Student: The target is the DUF6291 domain-containing protein from Holdemanella: MVDNSKPKTQKIGMVVYFDWIDTLDSLSDKQSSDLMKHILKYGKSLYEGTEIAPPSDPFVKLAFQTMKGQLDRDYQKWLNKCEQNKRNIMKRYNKDESNFDPLNP

The starting nanobody is: QVQLVESGGGLVQAGDSLRLSCAASGRTSSIKIVAWFRQAPGKEREFVAAIFAKAGLTYYADSVRGRFTISKDNAKNTVNLRMNSLKSEDTAIYYCAALVTAKDGTSVSADGYVYWGQGTQVTVSS

Tutor: Every structure and every effect on binding here is a computed prediction, not a measurement.

Student: Numbering each chain sequentially, should the binder's CDR3 mutation D104Q go into affinity maturation?

Tutor: The starting design has no reliable pose, so D104 has no assignable contacts. The mutation is optional, as predicted binding is about the same. The pose remains uncertain, and we keep the start as the working design.

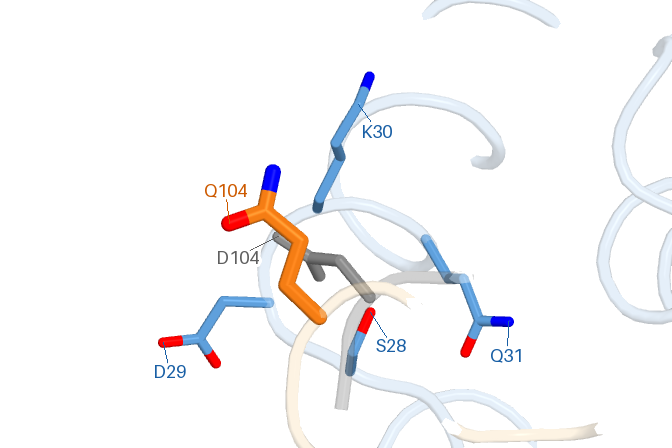
D104Q is shown near target S28, D29, K30 and Q31, with the old side chain gray, the new one orange and target residues blue. These views use one predicted model apiece and draw its polar contacts as dashes; the text counts only contacts that most of the models share.

Student: Quick check on V108D in CDR3: gain, loss, or wash?

Tutor: A predicted loss, so V108 stays. The mutation puts a charge in place of a hydrophobic group, but neither version docks clearly enough to explain the result.

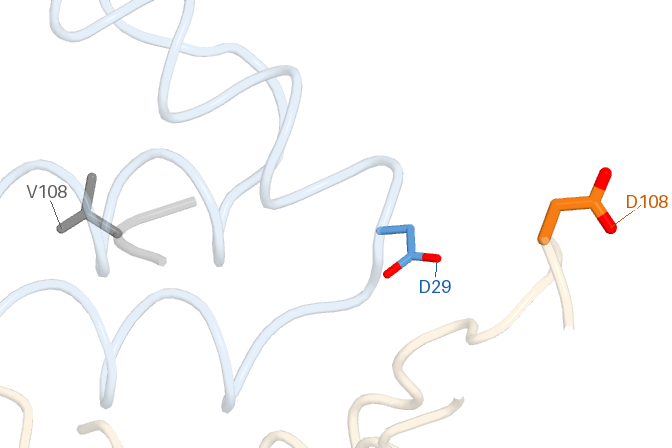
V108D is shown near target D29, with the old binder laid onto the new pose.

Student: Does the mutant with K32R in CDR1 and F52M and L57F in CDR2 lose affinity?

Tutor: Yes, predicted affinity falls, and we drop it. Its placement is also uncertain, leaving no contacts to interpret.

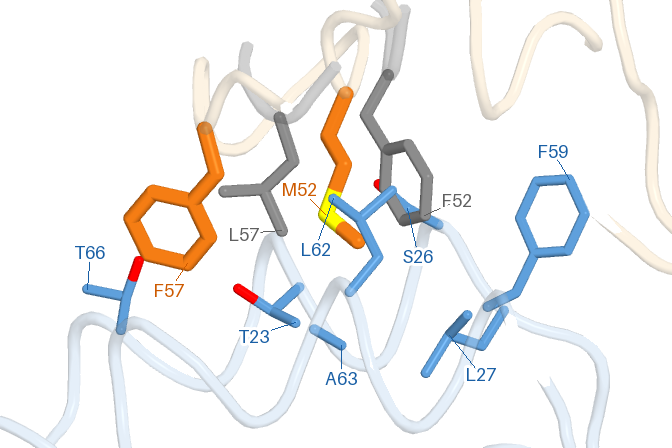
F52M and L57F are shown with target S26, L27, F59 and L62.

Student: Assume S107Y and V108Y are introduced in CDR3. Is binding predicted to drop?

Tutor: Yes, so neither is kept. Two added aromatic rings still give no settled pose, and the cause is unclear.

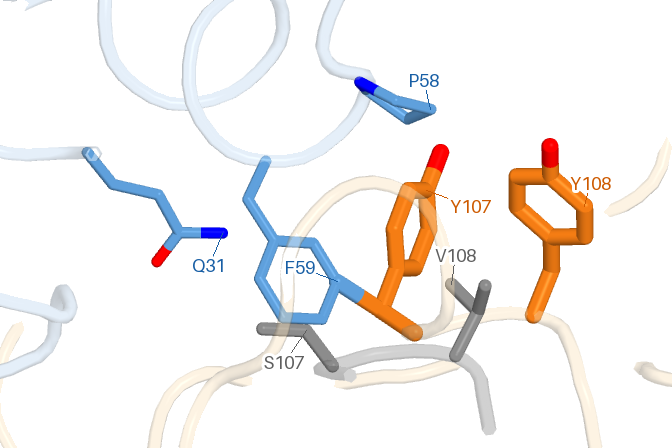
S107Y and V108Y are shown with target Q31, P58 and F59.

Student: Should F52N and T58S in CDR2, with A102K in CDR3, go forward?

Tutor: No, they are predicted to undermine binding. Without a dependable pose, I can't say why.

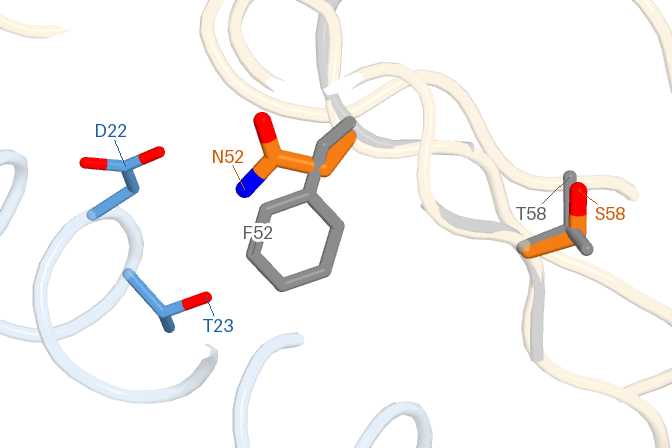
F52N and T58S are shown near target D22 and T23, with the old binder laid onto the new pose.

Student: And T58I: gain, loss, or wash?

Tutor: A large predicted gain, making this the working design. A credible pose now appears, with I58 grazing L62 on a target helix. Trading a hydroxyl for hydrocarbon plausibly suits that leucine, though so light a contact hardly explains the whole effect.

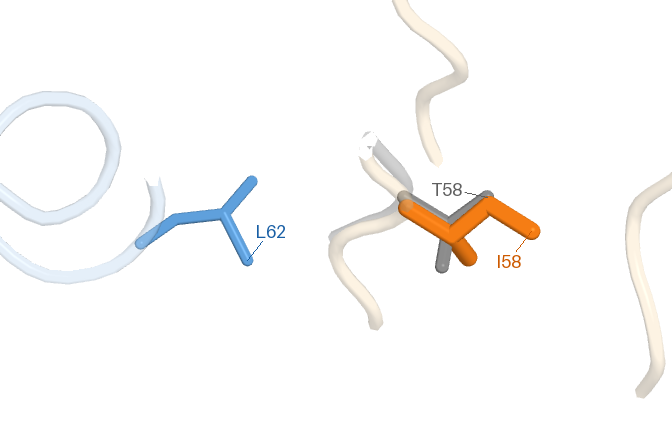
T58I is shown beside target L62.

Student: Binder A102 rests against target L27 and S28, while T106 has no consistent partner. Does the A102L, T106S mutant lose affinity?

Tutor: Yes, predicted affinity falls sharply, and the pose becomes unreliable. Leucine may be too bulky there, although T106S could contribute. We keep neither.

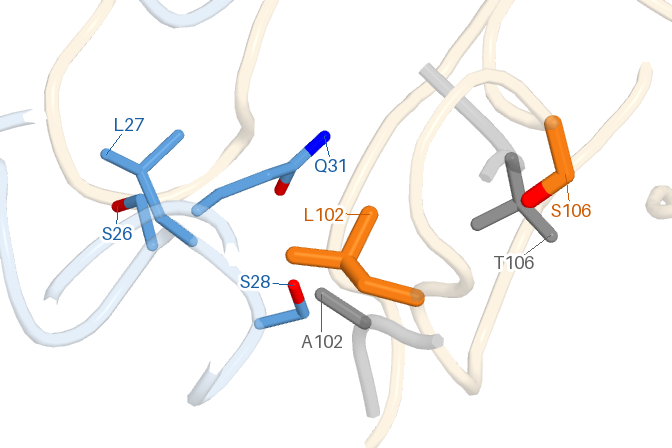
A102L and T106S are shown with target S26, L27, S28 and Q31.

Student: Binder F52 lies against target S26, L27, F59 and L62, and I58 brushes that same L62. With F52D and I58L, is binding predicted to drop?

Tutor: Yes, steeply, so both are discarded. No clear pose survives, perhaps because aspartate puts a charge against a largely hydrophobic patch.

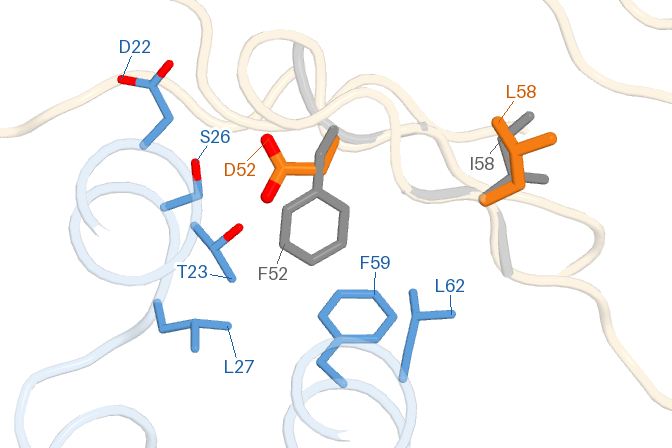
F52D and I58L are laid onto the earlier pose, near target S26, L27, F59 and L62.

Student: Target F59 also meets binder I33 in CDR1 and, faintly, A50 in CDR2. Should I33V, A50L and F52Y go forward?

Tutor: No, they badly undermine predicted binding and unsettle the pose. All three reshape the surface facing target F59, which suggests a close fit without identifying a culprit.

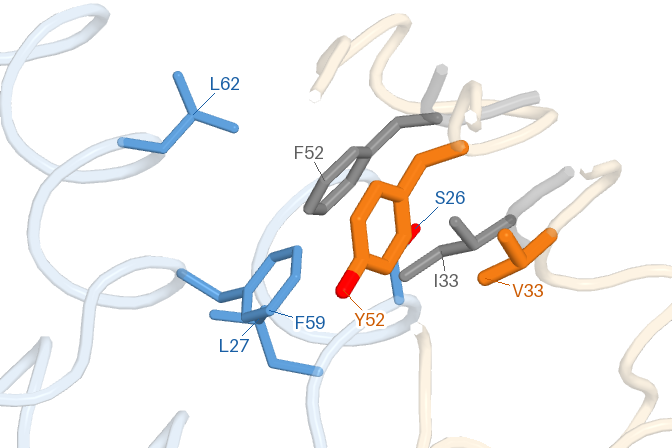
F52Y and I33V are shown with target S26, L27, F59 and L62.

Student: Binder S107 hydrogen-bonds to target Q31 and contacts target F59, A102 meets target L27 and S28, and T106 lacks a steady partner. A102P, T106P and S107G: gain, loss, or wash?

Tutor: A predicted gain, and all three enter the working design. P102 adds target S26 to its contacts. P106 and G107 skim target Q31 and D57, with G107 also brushing F59. The S107 hydrogen bond disappears, as does one from binder K32 to the target's D25 backbone. The prolines may compensate by stiffening CDR3 while glycine permits a turn, but their effects aren't separable.

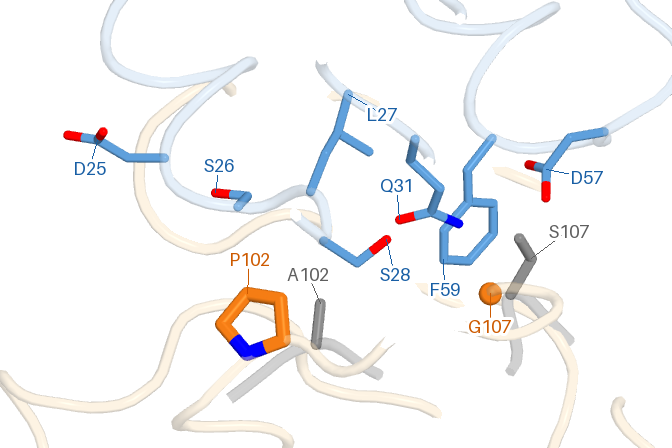
A102P and S107G are shown with target S26, L27, S28, Q31, D57 and F59.

Student: Binder F52 now covers target S26, L27 and F59, binder Y59 meets target P58 and F59, and G105 grazes target Q31 and D57. Does the F52V, Y59L, G105N mutant lose affinity?

Tutor: Yes, heavily in the prediction, so we pass over it. Its docking is uncertain, possibly because removing two aromatic rings leaves target F59 poorly covered.

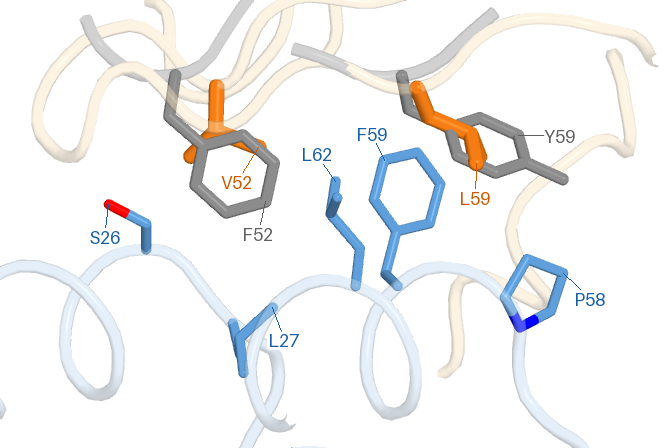
F52V and Y59L are shown with target S26, L27, P58 and F59.

Student: Assume I33V and F52D are introduced, both at positions touching target F59. Is binding predicted to drop?

Tutor: Yes, greatly, and the working design stands. The pose is again undefined. Less hydrophobic surface and a new charge beside that ring are likely reasons.

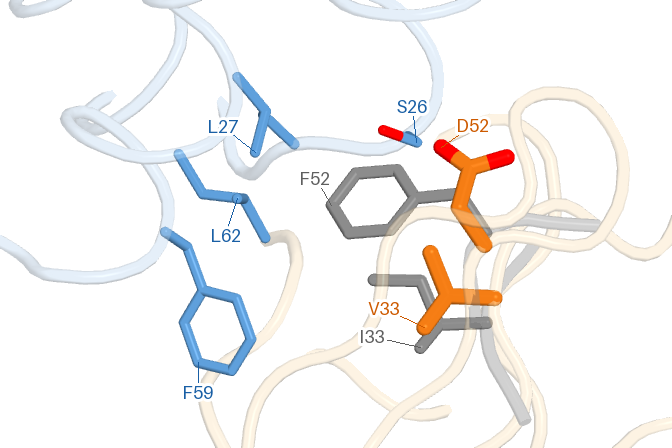
F52D and I33V are shown with target S26, L27, F59 and L62.

Student: Binder A50, I58 and K103 lightly touch target F59, L62 and S28, respectively. Should A50R, I58W and K103R go forward?

Tutor: No, predicted binding is far weaker, with no trustworthy pose. Arginine at 50 or tryptophan at 58 may crowd the interface, since a light contact needn't mean spare room.

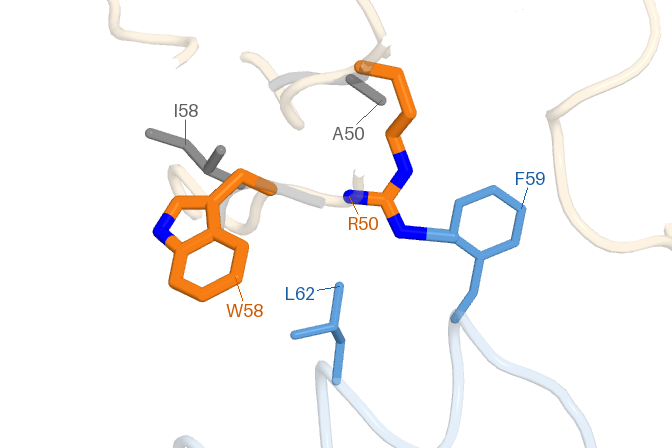
I58W and A50R are shown with target F59 and L62.

Student: Binder L57 leans on target L62 and A63, and P102 on target S26, L27 and S28. L57I with P102D: gain, loss, or wash?

Tutor: A large predicted loss, so neither stays. The pose turns doubtful. Aspartate may cost both packing and loop rigidity, while isoleucine's earlier branch may fit the target helix poorly.

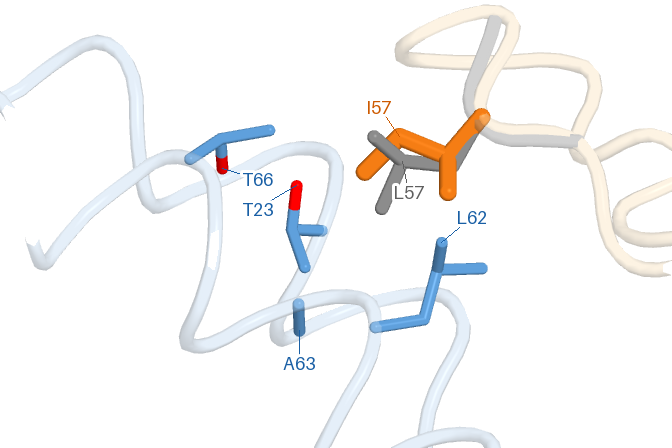
L57I is laid onto the earlier pose, near target T23, L62, A63 and T66.

Student: Binder P106 skims target Q31 and D57, and V108 sits against target P58 and F59. Does the P106H, V108I mutant lose affinity?

Tutor: No, predicted affinity is roughly preserved, and the working design is unchanged. H106 has no lasting contact, while I108 still meets target F59. Keeping that hydrophobic contact may be enough.

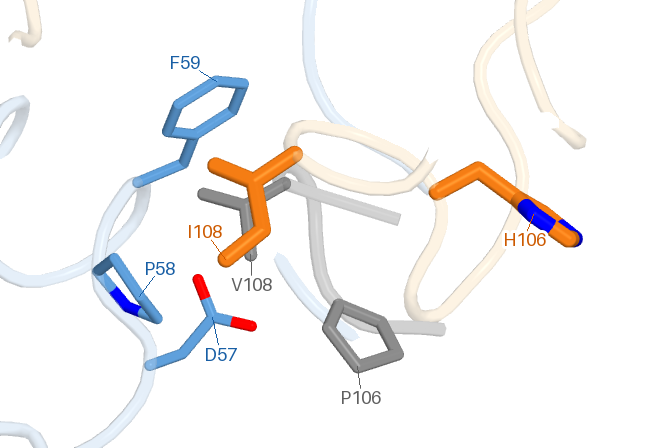
V108I and P106H are shown with target D57, P58 and F59.

Student: Binder K54 contacts target D22, while A50 brushes target F59 and P106 grazes target Q31 and D57. With A50V, K54T and P106M, is binding predicted to drop?

Tutor: Yes, severely, so we leave them out. The mutant has no convincing pose. Losing lysine's attraction to aspartate, or crowding at position 50, could be responsible.

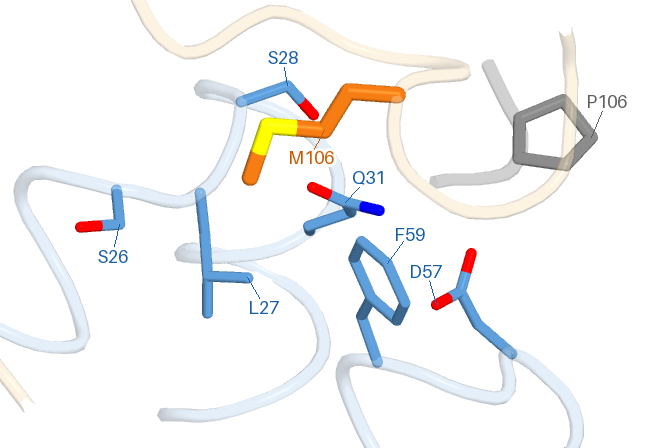
P106M is laid onto the earlier pose, with target Q31, D57 and F59.

Student: Binder G105 just reaches target Q31 and D57, and V114, also in CDR3, has no regular target contact. Should G105I and V114D go forward?

Tutor: Yes, they are predicted to boost binding and join the working design. I105 makes a backbone hydrogen bond to target Q31, while binder D104 loses its bond to the target's K30 backbone. The loop may settle differently, but neither mutation can take sole credit.

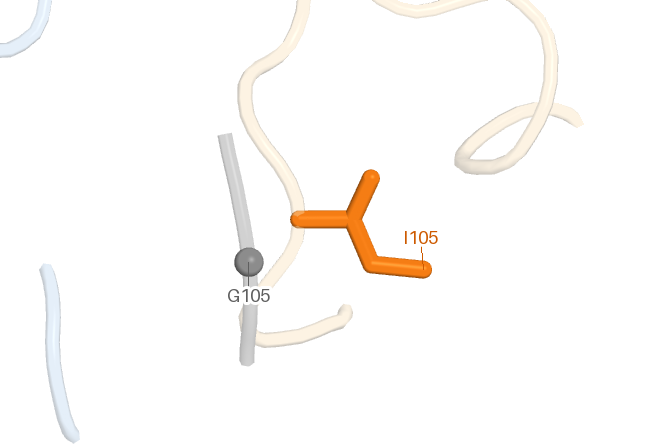
G105I is shown with no target residue close enough to be drawn.

Student: Which design comes out best overall?

Tutor: The one carrying T58I, A102P, G105I, T106P, S107G and V114D, which has a confidently modelled interface and far better predicted binding than the start: QVQLVESGGGLVQAGDSLRLSCAASGRTSSIKIVAWFRQAPGKEREFVAAIFAKAGLIYYADSVRGRFTISKDNAKNTVNLRMNSLKSEDTAIYYCAALVTPKDIPGVSADGYDYWGQGTQVTVSS

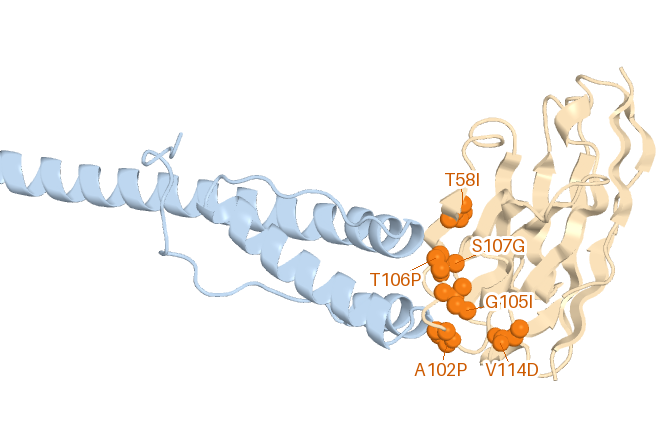
The final complex is shown with the target pale blue, the binder pale orange and side chains that differ from the start as orange spheres.

Student: So what does this target want from a binder?

Tutor: The predictions favor hydrophobic and aromatic cover for target F59, supplied by binder I33, framework F47, A50, F52, Y59 and V108, where isoleucine also seems tolerated. In CDR2, they favor isoleucine over threonine at 58, the only gain traced to a single mutation, although it isn't among the final contacts. Binder L57 lies along target L62, A63 and T66, while K54 and A55 meet target D22.

In CDR3, they favor a compact proline at 102 against target S26 to S28, with hydrogen bonds from D104 to target S28 and from the I105 backbone to target Q31. They argue against replacing binder F52, enlarging A50, or putting a charge at 102 or 108, though only the warning at 108 rests on a single mutation.